# Tuning a minibinder against a ketosteroid isomerase homolog

The target is a ketosteroid isomerase homolog from Actinomycetes: MTTDHDVLRQHIAEWVELFNRGDAAAVDEFYADDGLLVPVPGHPVSGPARTAATQYLMDRGARMSAEVRRCYVAGDIALLIVDWALEGIGMVGTATDVLRREADGRWRYVIDNPAGVG

The starting design is a minibinder of 77 residues: QSIDSYLSFLNEENREAFKKLIESGDLEAAVELIMKAKGIKRSDVASPKEIAERIRERYGDDPQALIIVLILVLILQ

The two are predicted to dock like this:
Amino acid sequence: MTTDHDVLRQHIAEWVELFNRGDAAAVDEFYADDGLLVPVPGHPVSGPARTAATQYLMDRGARMSAEVRRCYVAGDIALLIVDWALEGIGMVGTATDVLRREADGRWRYVIDNPAGVG
Amino acid sequence: QSIDSYLSFLNEENREAFKKLIESGDLEAAVELIMKAKGIKRSDVASPKEIAERIRERYGDDPQALIIVLILVLILQ
């Protein structure tokens, strides 16, 4: 019944909901253990550094919104193009996110890249 | 194509010094360098030590965590 595209869109929606709660540890389950966040072009982070970067972005106090523009699935790998905004501080972007379906069946970020091609 | 464009408010000497401080994990010195470059007086804000301690307390002890948070502070001013 639920397609991979539906699951992946729900992943983004749930991530955004937890982001807006302001506790970066709460979103760690959305990432593969070695999953990268690229908060600044050229500076990927994982583990505790990823959590810290996410918490800093949350601490700016703006609410995030996001919409999946494109979703491409090739087996256990997905590429999402996600339009996002941090309302109130004027930050917007189009992310290029890579997710992997893991052994437990859950899709997790391998690369969370909010700047996209920038 | 790294942090240099985000550090355009620093002259070349200070950009290289900042990179070395980040690489060595000396967050207090990195904060002090930014305050000096922006003309922020110690009497106007918390000291570099206090700022570094606040970042460490909020965002953790991991050296890469401290480094990336300071980079984000610079970029999202």
């Amino acid at each position: 019944m639920t397609t991979d595209h539906d699951v992946l869109r729900q992943h983004i929606a749930e991530w955004v909901e937890l982001f807006n709660r302001g506790d970066a540890a709460a979103v760690d389950e959305f990432y593969a253990d070695d999953g990268l966040l690229v908060p600044v072009p050229g500076h990927p982070v994982s583990g505790p550094a990823r959590t810290a970067a996410t918490q800093y972005l949350m601490d700016r106090g703006a609410r995030m919104s996001a919409e999946v523009r494109r979703c491409y699935v090739a087996g256990d790998i997905a590429l999402l193009i996600v339009d996002w905004a941090l309302e109130g501080i004027g930050m917007v972007g189009t992310a290029t996110d890579v997710l992997r379906r893991e052994a437990d069946g859950r899709w997790r970020y391998v690369i969370d890249n909010p700047a996209g091609v920038g | 194509q790294s942090i240099d464009s985000y550090l355009s408010f620093l002259n070349e000497e200070n950009r290289e010094a900042f990179k070395k401080l980040i690489e060595s994990g000396d967050l207090e010195a990195a904060v002090e360098l930014i305050m000096k470059a922006k003309g922020i007086k110690r009497s106007d804000v918390a000291s570099p030590k206090e700022i570094a301690e606040r970042i460490r307390e909020r965002y953790g002890d991991d050296p890469q965590a401290l480094i990336i948070v300071l980079i984000l502070v610079l970029i999202l001013q």

The site has two neighbouring parts. A target loop presents Pro39, Val40, His43, Pro44 and Val45. Beside it, a helical stretch offers the small side chains of Ala49, Ala52 and Ala53, the ring of Tyr56, and the charged Asp59 and Arg60. The starting binder lays its fourth helix across both parts, reaches the target helix with its third, and meets the target loop with its own N-terminal loop.

Every structure and binding outcome here comes from computation, with no laboratory measurement behind it. Each trial mutates the parent sequence, meaning the best binder so far.

Trial 1. Q: Binder Arg58 lies against target Gln55 and forms a salt bridge with Asp59, while binder Ile75 touches target Val40. Briefly, what does Arg58Met + Ile75Ala do to binding? A: It impairs predicted binding severely, and the parent sequence stays. No reliable bound arrangement emerges. Methionine cannot make the salt bridge and alanine offers less nonpolar surface, so either mutation could be responsible.

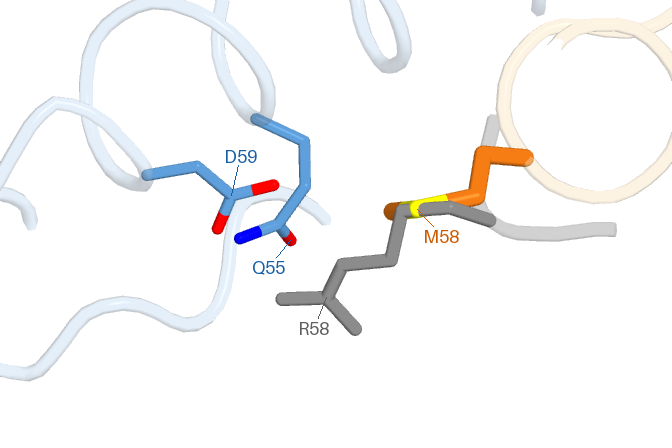
Arg58Met overlaid on the parent pose near target Gln55 and Asp59, with the old side chain gray, the new one orange and target residues blue. In every panel, a dashed line is a polar contact in that particular model; the text goes by what most predictions agree on, which may be fewer bonds.

Trial 2. Q: Gln64, on the binder's fourth helix, just grazes target Ala49. What is the call on Gln64Glu: keep, cut or indifferent? A: Keep; predicted binding improves, and Glu64 enters the parent sequence. It rests against target Val45 and Ala49. Neither can pair with its charge, so a closer fit is a likelier explanation than a direct ionic attraction.

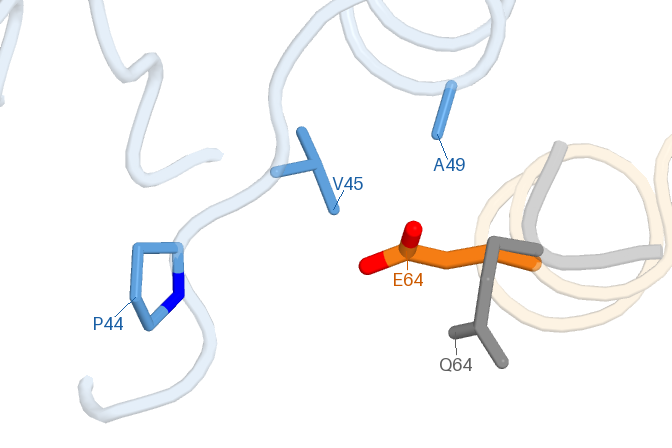
Gln64Glu beside target Pro44, Val45 and Ala49.

Trial 3. Q: In the binder's N-terminal loop, Ile3 contacts target His43 and Tyr6 contacts target Val40. Is binding enhanced by Ile3Ala + Tyr6Arg? A: No, it is predicted to be greatly diminished, and both are dropped. Ala3 has no lasting contact, and binder Glu64 loses its packing. Target His43 gains a backbone hydrogen bond from Arg6 and a contact with binder Ile71, which apparently cannot replace the lost nonpolar contacts.

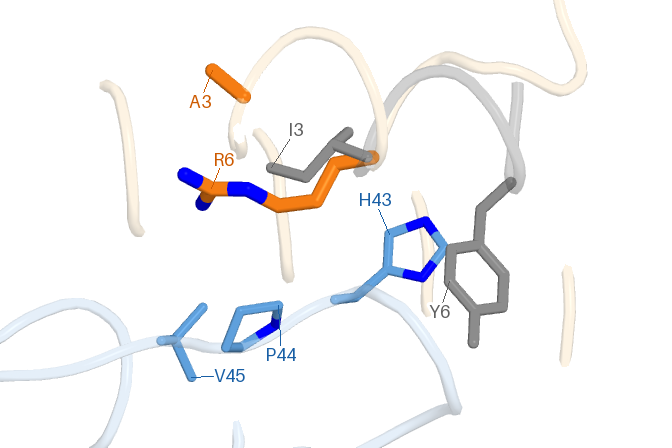
Ile3Ala + Tyr6Arg near target His43, Pro44 and Val45, with the old binder overlaid on the new pose.

Trial 4. Q: Binder Tyr6 touches target Val40, Ile68 touches target Pro39 and Ala53, and Leu76 touches target Tyr56 and Met91. How would you characterise Tyr6Trp + Ile68Val + Leu76Phe? A: Improved binding is predicted, and all three carry forward. The binder shifts, setting Trp6 against target Pro39, His43 and Val45, with a hydrogen bond to the Pro44 backbone. Val68 meets target Val45, and Phe76 meets target Val40 and His43. Binder Ser5 and Gln77 gain hydrogen bonds to target His43 and Arg60 respectively, while binder Ile3 and Glu64 lose their packing. Fuller coverage of the target loop may explain the gain, though no single mutation can claim it.

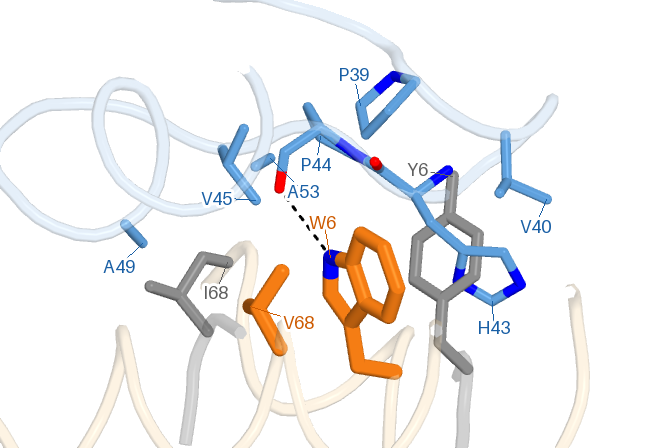
Tyr6Trp + Ile68Val near target Pro39, His43, Pro44 and Val45, with the old binder overlaid on the new pose.

Trial 5. Q: Binder Ile3 now has no consistent contact with the target. What is the impact of Ile3Val? A: Predicted binding strength is essentially unaffected, and the parent sequence keeps isoleucine. Valine also stays clear of the target, which probably explains why trimming one carbon matters so little here.

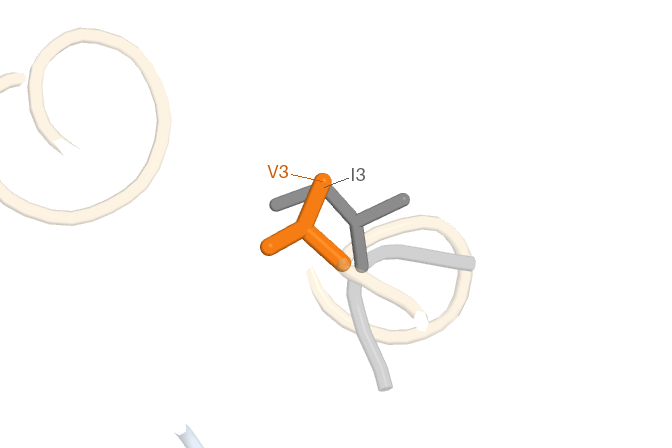
Ile3Val, with no target residue near enough to draw.

Trial 6. Q: Binder Glu64 brushes target Ala49, and Leu72 sits against target Ala53 and Tyr56. In brief, what does Glu64Asp + Leu72Glu do to binding? A: It impairs predicted binding badly, and the pair is discarded. The binder finds no convincing placement. Burying a carboxylate against a methyl group and an aromatic ring is costly, making Leu72Glu the likelier cause, although it is not tested alone.

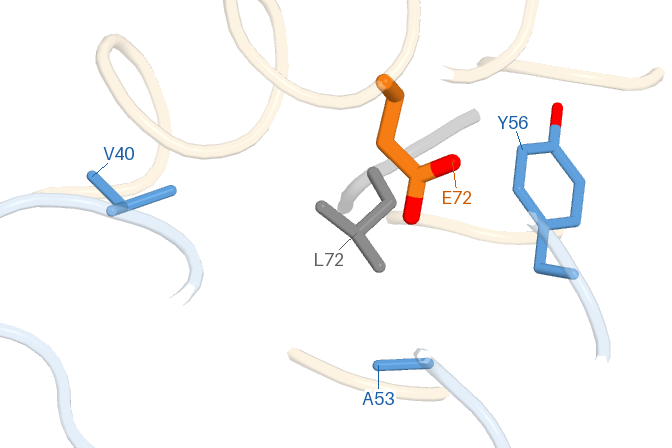
Leu72Glu with target Val40, Ala53 and Tyr56.

Trial 7. Q: Binder Asp62 leans on target Pro48, and the terminal Gln77 makes a backbone hydrogen bond to target Arg60. Keep, cut or indifferent on Asp62Ala + Gln77Met? A: Cut; computed binding worsens sharply, leaving no trustworthy complex. Methionine can make the same backbone bond, so that contact offers no simple explanation. Aspartate often stabilises the start of a helix, and Asp62 might do so for the fourth, but the two effects are not separated.

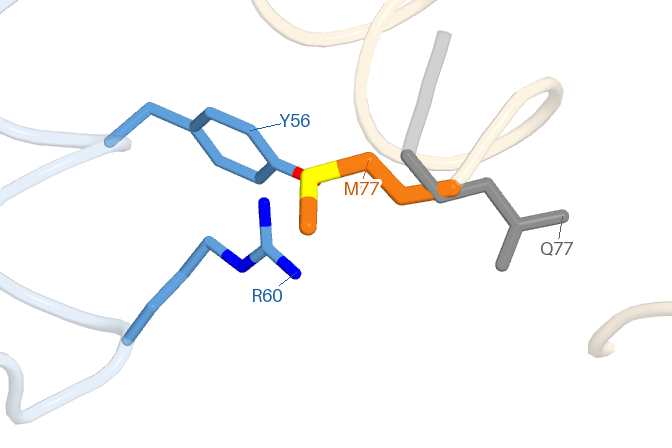
Gln77Met overlaid on the parent pose near target Tyr56 and Arg60.

Trial 8. Q: Binder Ala65 lightly touches target Pro48, Ala49 and Ala52, while Asp62 and Gln77 meet target Pro48 and Arg60 respectively. Does Asp62Trp + Ala65Leu + Gln77His enhance binding? A: No, modelled binding is heavily diminished, and none is kept. The binder's position becomes uncertain. Two bulkier side chains near target Pro48 could crowd the interface, though histidine may also contribute.

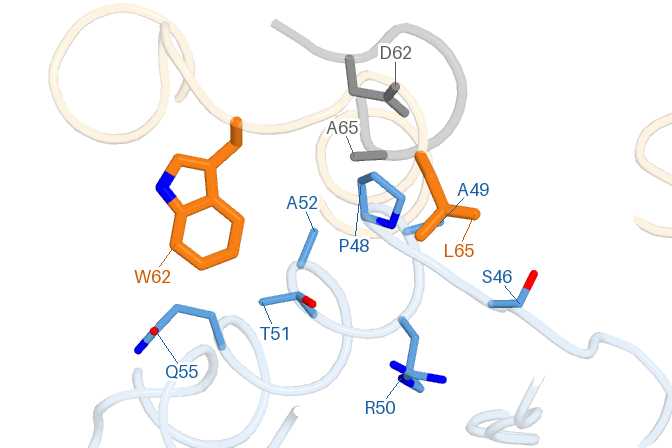
Asp62Trp + Ala65Leu overlaid on the parent pose around target Pro48, Ala49 and Ala52.

Trial 9. Q: Binder Ser2 has no regular partner on the target, and Ala65 skims target Pro48, Ala49 and Ala52. What impact does Ser2Val + Ala65Asn have? A: Predicted binding strength decreases steeply, so the parent sequence stands. There is no dependable complex to inspect. Asparagine may be too large and polar for the space at position 65, but the valine cannot be ruled out.

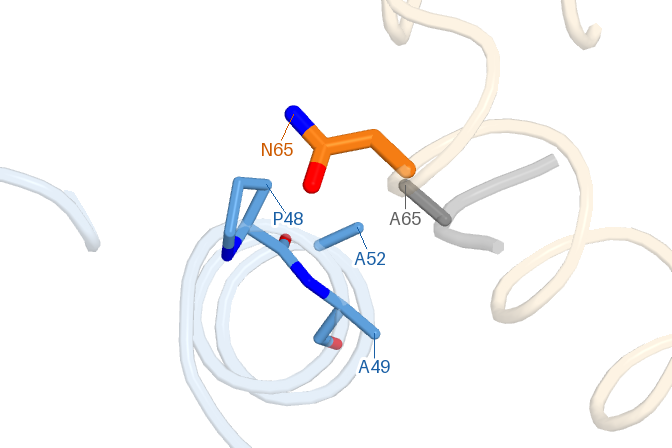
Ala65Asn overlaid on the parent pose beside target Pro48, Ala49 and Ala52.

Trial 10. Q: Binder Ser5 hydrogen-bonds to target His43, Trp6 covers target Pro39, His43 and Val45 and bonds to the Pro44 backbone, and Arg58 meets target Gln55 and Asp59. Briefly, Ser5Gly + Trp6Tyr + Arg58Lys and binding? A: The set impairs predicted binding greatly and is dropped. Gly5 loses the serine's hydrogen bonds. Tyr6 touches target His43 and Val45 and bonds to the His43 backbone, but gives up Pro39 and Pro44. Lys58 keeps the salt bridge while leaving target Gln55. These losses plausibly add up, and retaining the charge pair does not rescue them.

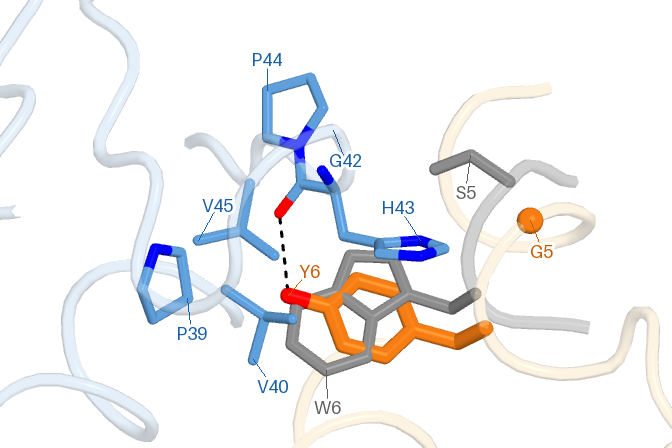
Ser5Gly + Trp6Tyr beside target Pro39, His43, Pro44 and Val45.

Trial 11. Q: Binder Ser2 makes no persistent target contact. Is Ser2Asn a keep, a cut or indifferent? A: Indifferent; predicted binding is about flat, and serine stays. Asn2 does reach target Pro44, but a small contact so near the end of the chain may be worth little.

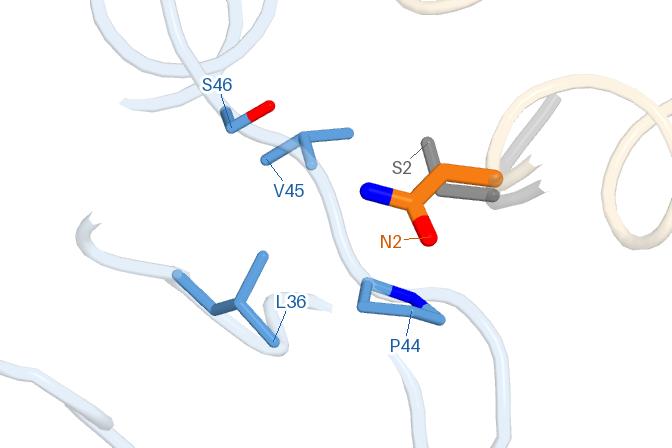
Ser2Asn near target Leu36, Pro44, Val45 and Ser46.

Trial 12. Q: Arg58, on the binder's third helix, rests on target Gln55 and pairs with Asp59. Is binding enhanced by Arg58Gln? A: No, it is strongly diminished in the prediction, and arginine stays. The binder moves, Gln58 ends up against target Ala115, and binder Phe76 leaves target His43. Neutral glutamine cannot form the salt bridge, which suggests that arginine helps hold the binder in register.

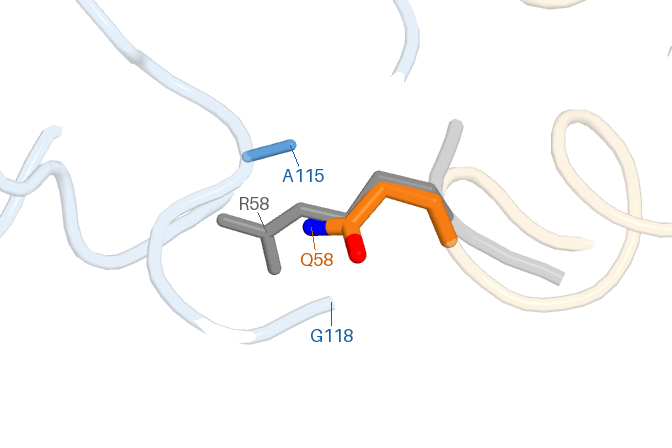
Arg58Gln near target Ala115 and Gly118, with the old binder overlaid on the new pose.

Trial 13. Q: Binder Glu64 and Ala65 make glancing contacts around target Ala49, and Gln77 has its backbone bond to target Arg60. How would you characterise Glu64Ala + Ala65Pro + Gln77Ala? A: Severely impaired binding is predicted, and all three are discarded. No well-defined complex forms. Proline could distort the fourth helix, and Glu64Ala removes a previously favorable residue, but their shares of the loss are unknown.

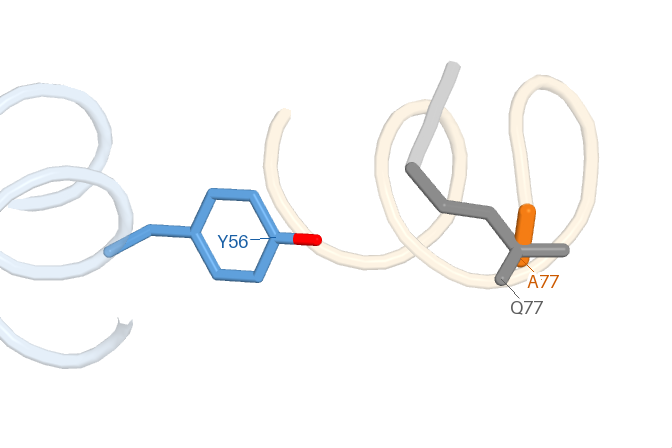
Gln77Ala overlaid on the parent pose near target Tyr56.

Trial 14. Q: Binder Arg58 reaches along target Gln55 to pair with Asp59. What is the impact of Arg58Asn? A: Computed binding strength decreases drastically, and the parent sequence is unchanged. The binder cannot be placed with confidence. Asparagine is both short and neutral, so this second isolated substitution supports a need for arginine's charge and reach.

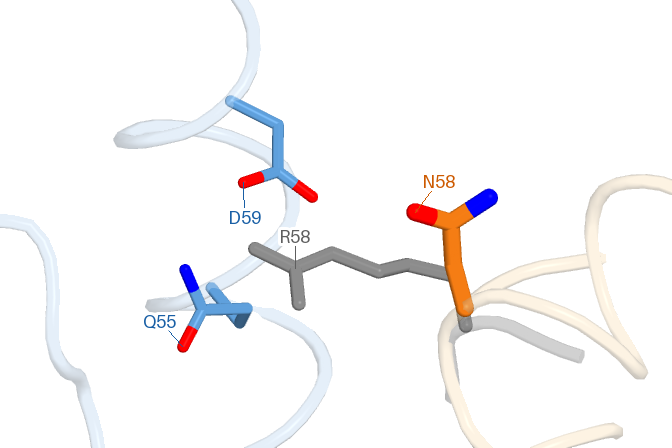
Arg58Asn overlaid on the parent pose beside target Gln55 and Asp59.

Trial 15. Q: Binder Ala65 sits just within reach of target Pro48, Ala49 and Ala52. In short, what does Ala65Gln do to binding? A: It impairs predicted binding by a wide margin, so alanine stays. Gln65 presses against target Pro48 and Ala52, while binder Asp62 loses its contact with Pro48. The longer side chain may act as a wedge, consistent with the poor showing of every variant that replaces this alanine.

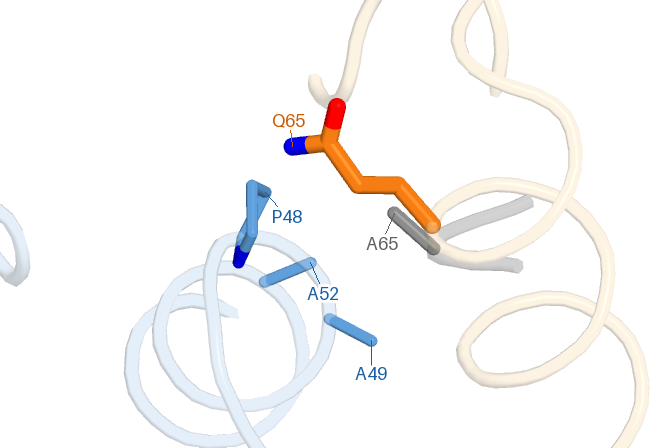
Ala65Gln with target Pro48, Ala49 and Ala52.

Trial 16. Q: Neither Glu23, on the binder's first helix, nor Leu70, on its fourth, holds a contact with the target. What is the call on Glu23Ala + Leu70Ile: keep, cut or indifferent? A: Keep; modelled binding improves, and both join the parent sequence. The new residues also stay off the target, though binder Trp6 adds a contact with target Val40. An adjustment within the binder is possible, but direct contacts do not explain the result.

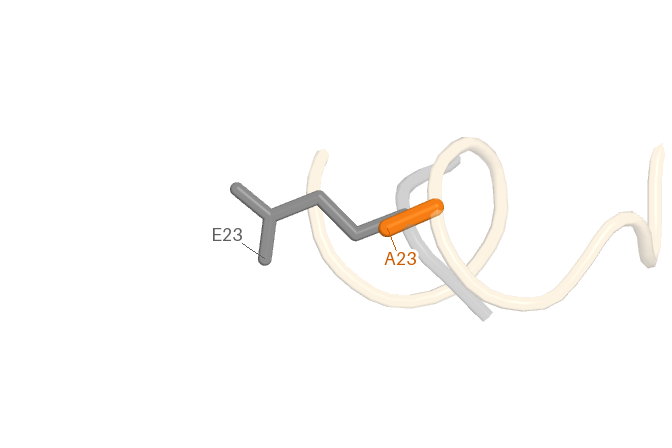
Glu23Ala, with no target residue close enough to show.

Trial 17. Q: Binder Trp6 spreads over target Pro39, Val40, His43 and Val45 and bonds to the backbones of His43 and Pro44. Does Trp6Asn enhance binding? A: No, predicted binding is much diminished, and tryptophan stays. Asn6 hydrogen-bonds to target His43 and Pro44 but packs only against His43. Binder Ser5 loses its bonds, and new contacts from binder Ala65, Ile75 and Phe76 fail to compensate. The broad indole ring seems to supply something that polar contacts cannot.

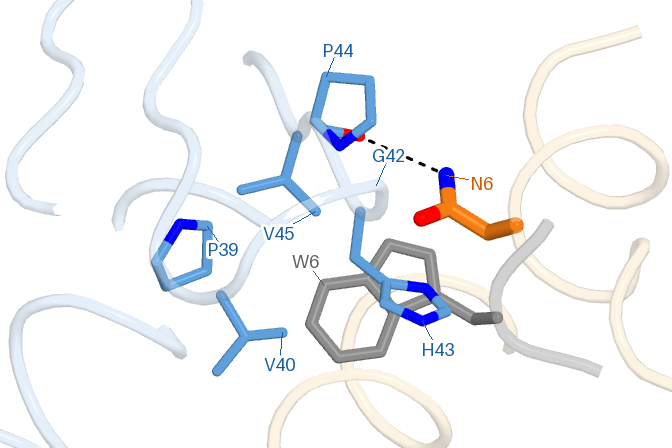
Trp6Asn among target Pro39, Val40, His43, Pro44 and Val45.

Trial 18. Q: Binder Ile3 and, on the fourth helix, Ile67 both lack a stable target contact. What impact does Ile3Val + Ile67Thr have? A: Predicted binding strength increases, and both carry forward. Val3 brushes target Val45 and Ala49, while Thr67 stays off the target. Binder Gln1 gains a backbone hydrogen bond to target Ser46, and Trp6 loses its bond to target Pro44. The binder's N-terminus may be settling more favorably. Ile3Val alone is neutral in trial 5, but on an earlier parent sequence, so the credit remains unresolved.

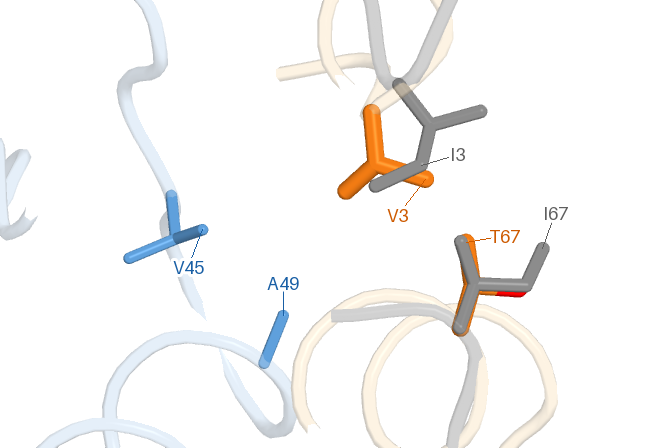
Ile3Val + Ile67Thr near target Val45 and Ala49.

Trial 19. Q: Binder Ser2 grazes target Pro44, and Val69 rests against target Ala52. Briefly, what does Ser2Trp + Val69Ser do to binding? A: It impairs predicted binding severely, and neither is kept. Trp2 lies on target Leu36 and Pro44, while binder Gln1 loses those same partners and its bond to target Ser46. Ser69 hardly reaches target Ala52. Displacing Gln1, thinning the nonpolar helix face, or both may outweigh the contacts gained by binder Trp6, Ala65 and Leu72.

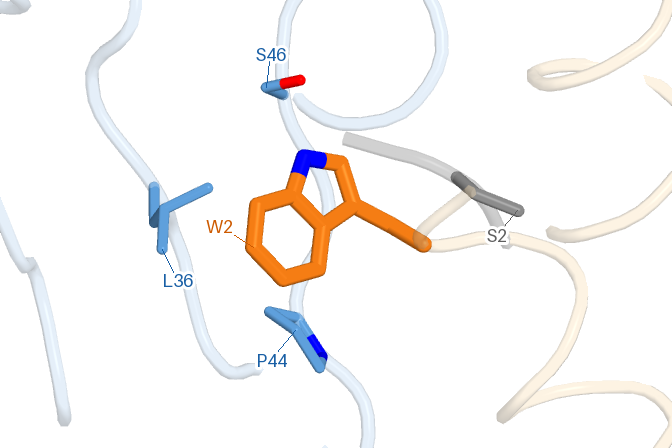
Ser2Trp beside target Leu36, Pro44 and Ser46.

The best design comes from trial 18 and is predicted to bind far better than the start, with a confidently modelled interface. It carries Ile3Val + Tyr6Trp + Glu23Ala + Gln64Glu + Ile67Thr + Ile68Val + Leu70Ile + Leu76Phe.

Its sequence is: QSVDSWLSFLNEENREAFKKLIASGDLEAAVELIMKAKGIKRSDVASPKEIAERIRERYGDDPEALTVVIILVLIFQ

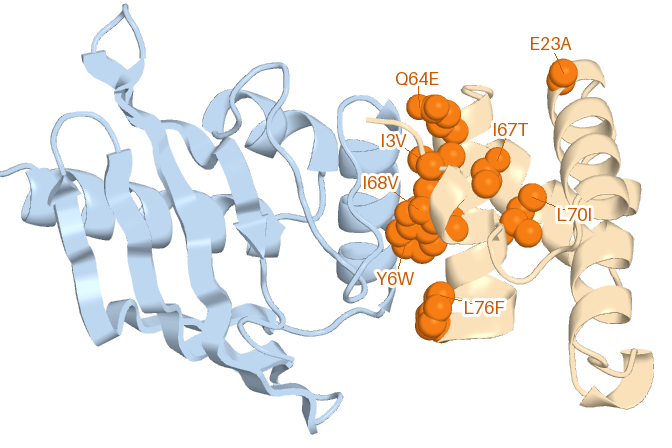
The final complex, with the target pale blue, the binder pale orange and side chains that differ from the start as orange spheres.

So what does this target want? At its loop, the predictions favor a broad aromatic side chain with hydrogen bonds alongside. Binder Trp6 covers target Pro39, Val40, His43 and Val45, while binder Ser5 and Gln1 bond to target His43 and Ser46 respectively. At the target helix, they favor arginine at binder position 58 to pair with target Asp59. Binder Tyr59 also bonds to that aspartate and lies against target Tyr56, although no trial tests it.

Along the binder's fourth helix, the favored face is nonpolar. Val68 meets target Val45, Val69 meets target Ala52, Leu72 and Val73 meet target Tyr56, and Phe76 meets target Val40. A small alanine suits position 65, and binder Asp62 and Gln77 flank the helix at target Pro48 and Arg60. Most of these positions change only in combination, if at all, so their individual requirements are less certain.

The clearest things to avoid are a neutral residue at binder position 58, a small polar one at 6 and extra bulk at 65. With less certainty, the predictions also disfavor charged or polar side chains at 69 and 72. An added contact is not enough on its own, so check what each new side chain displaces.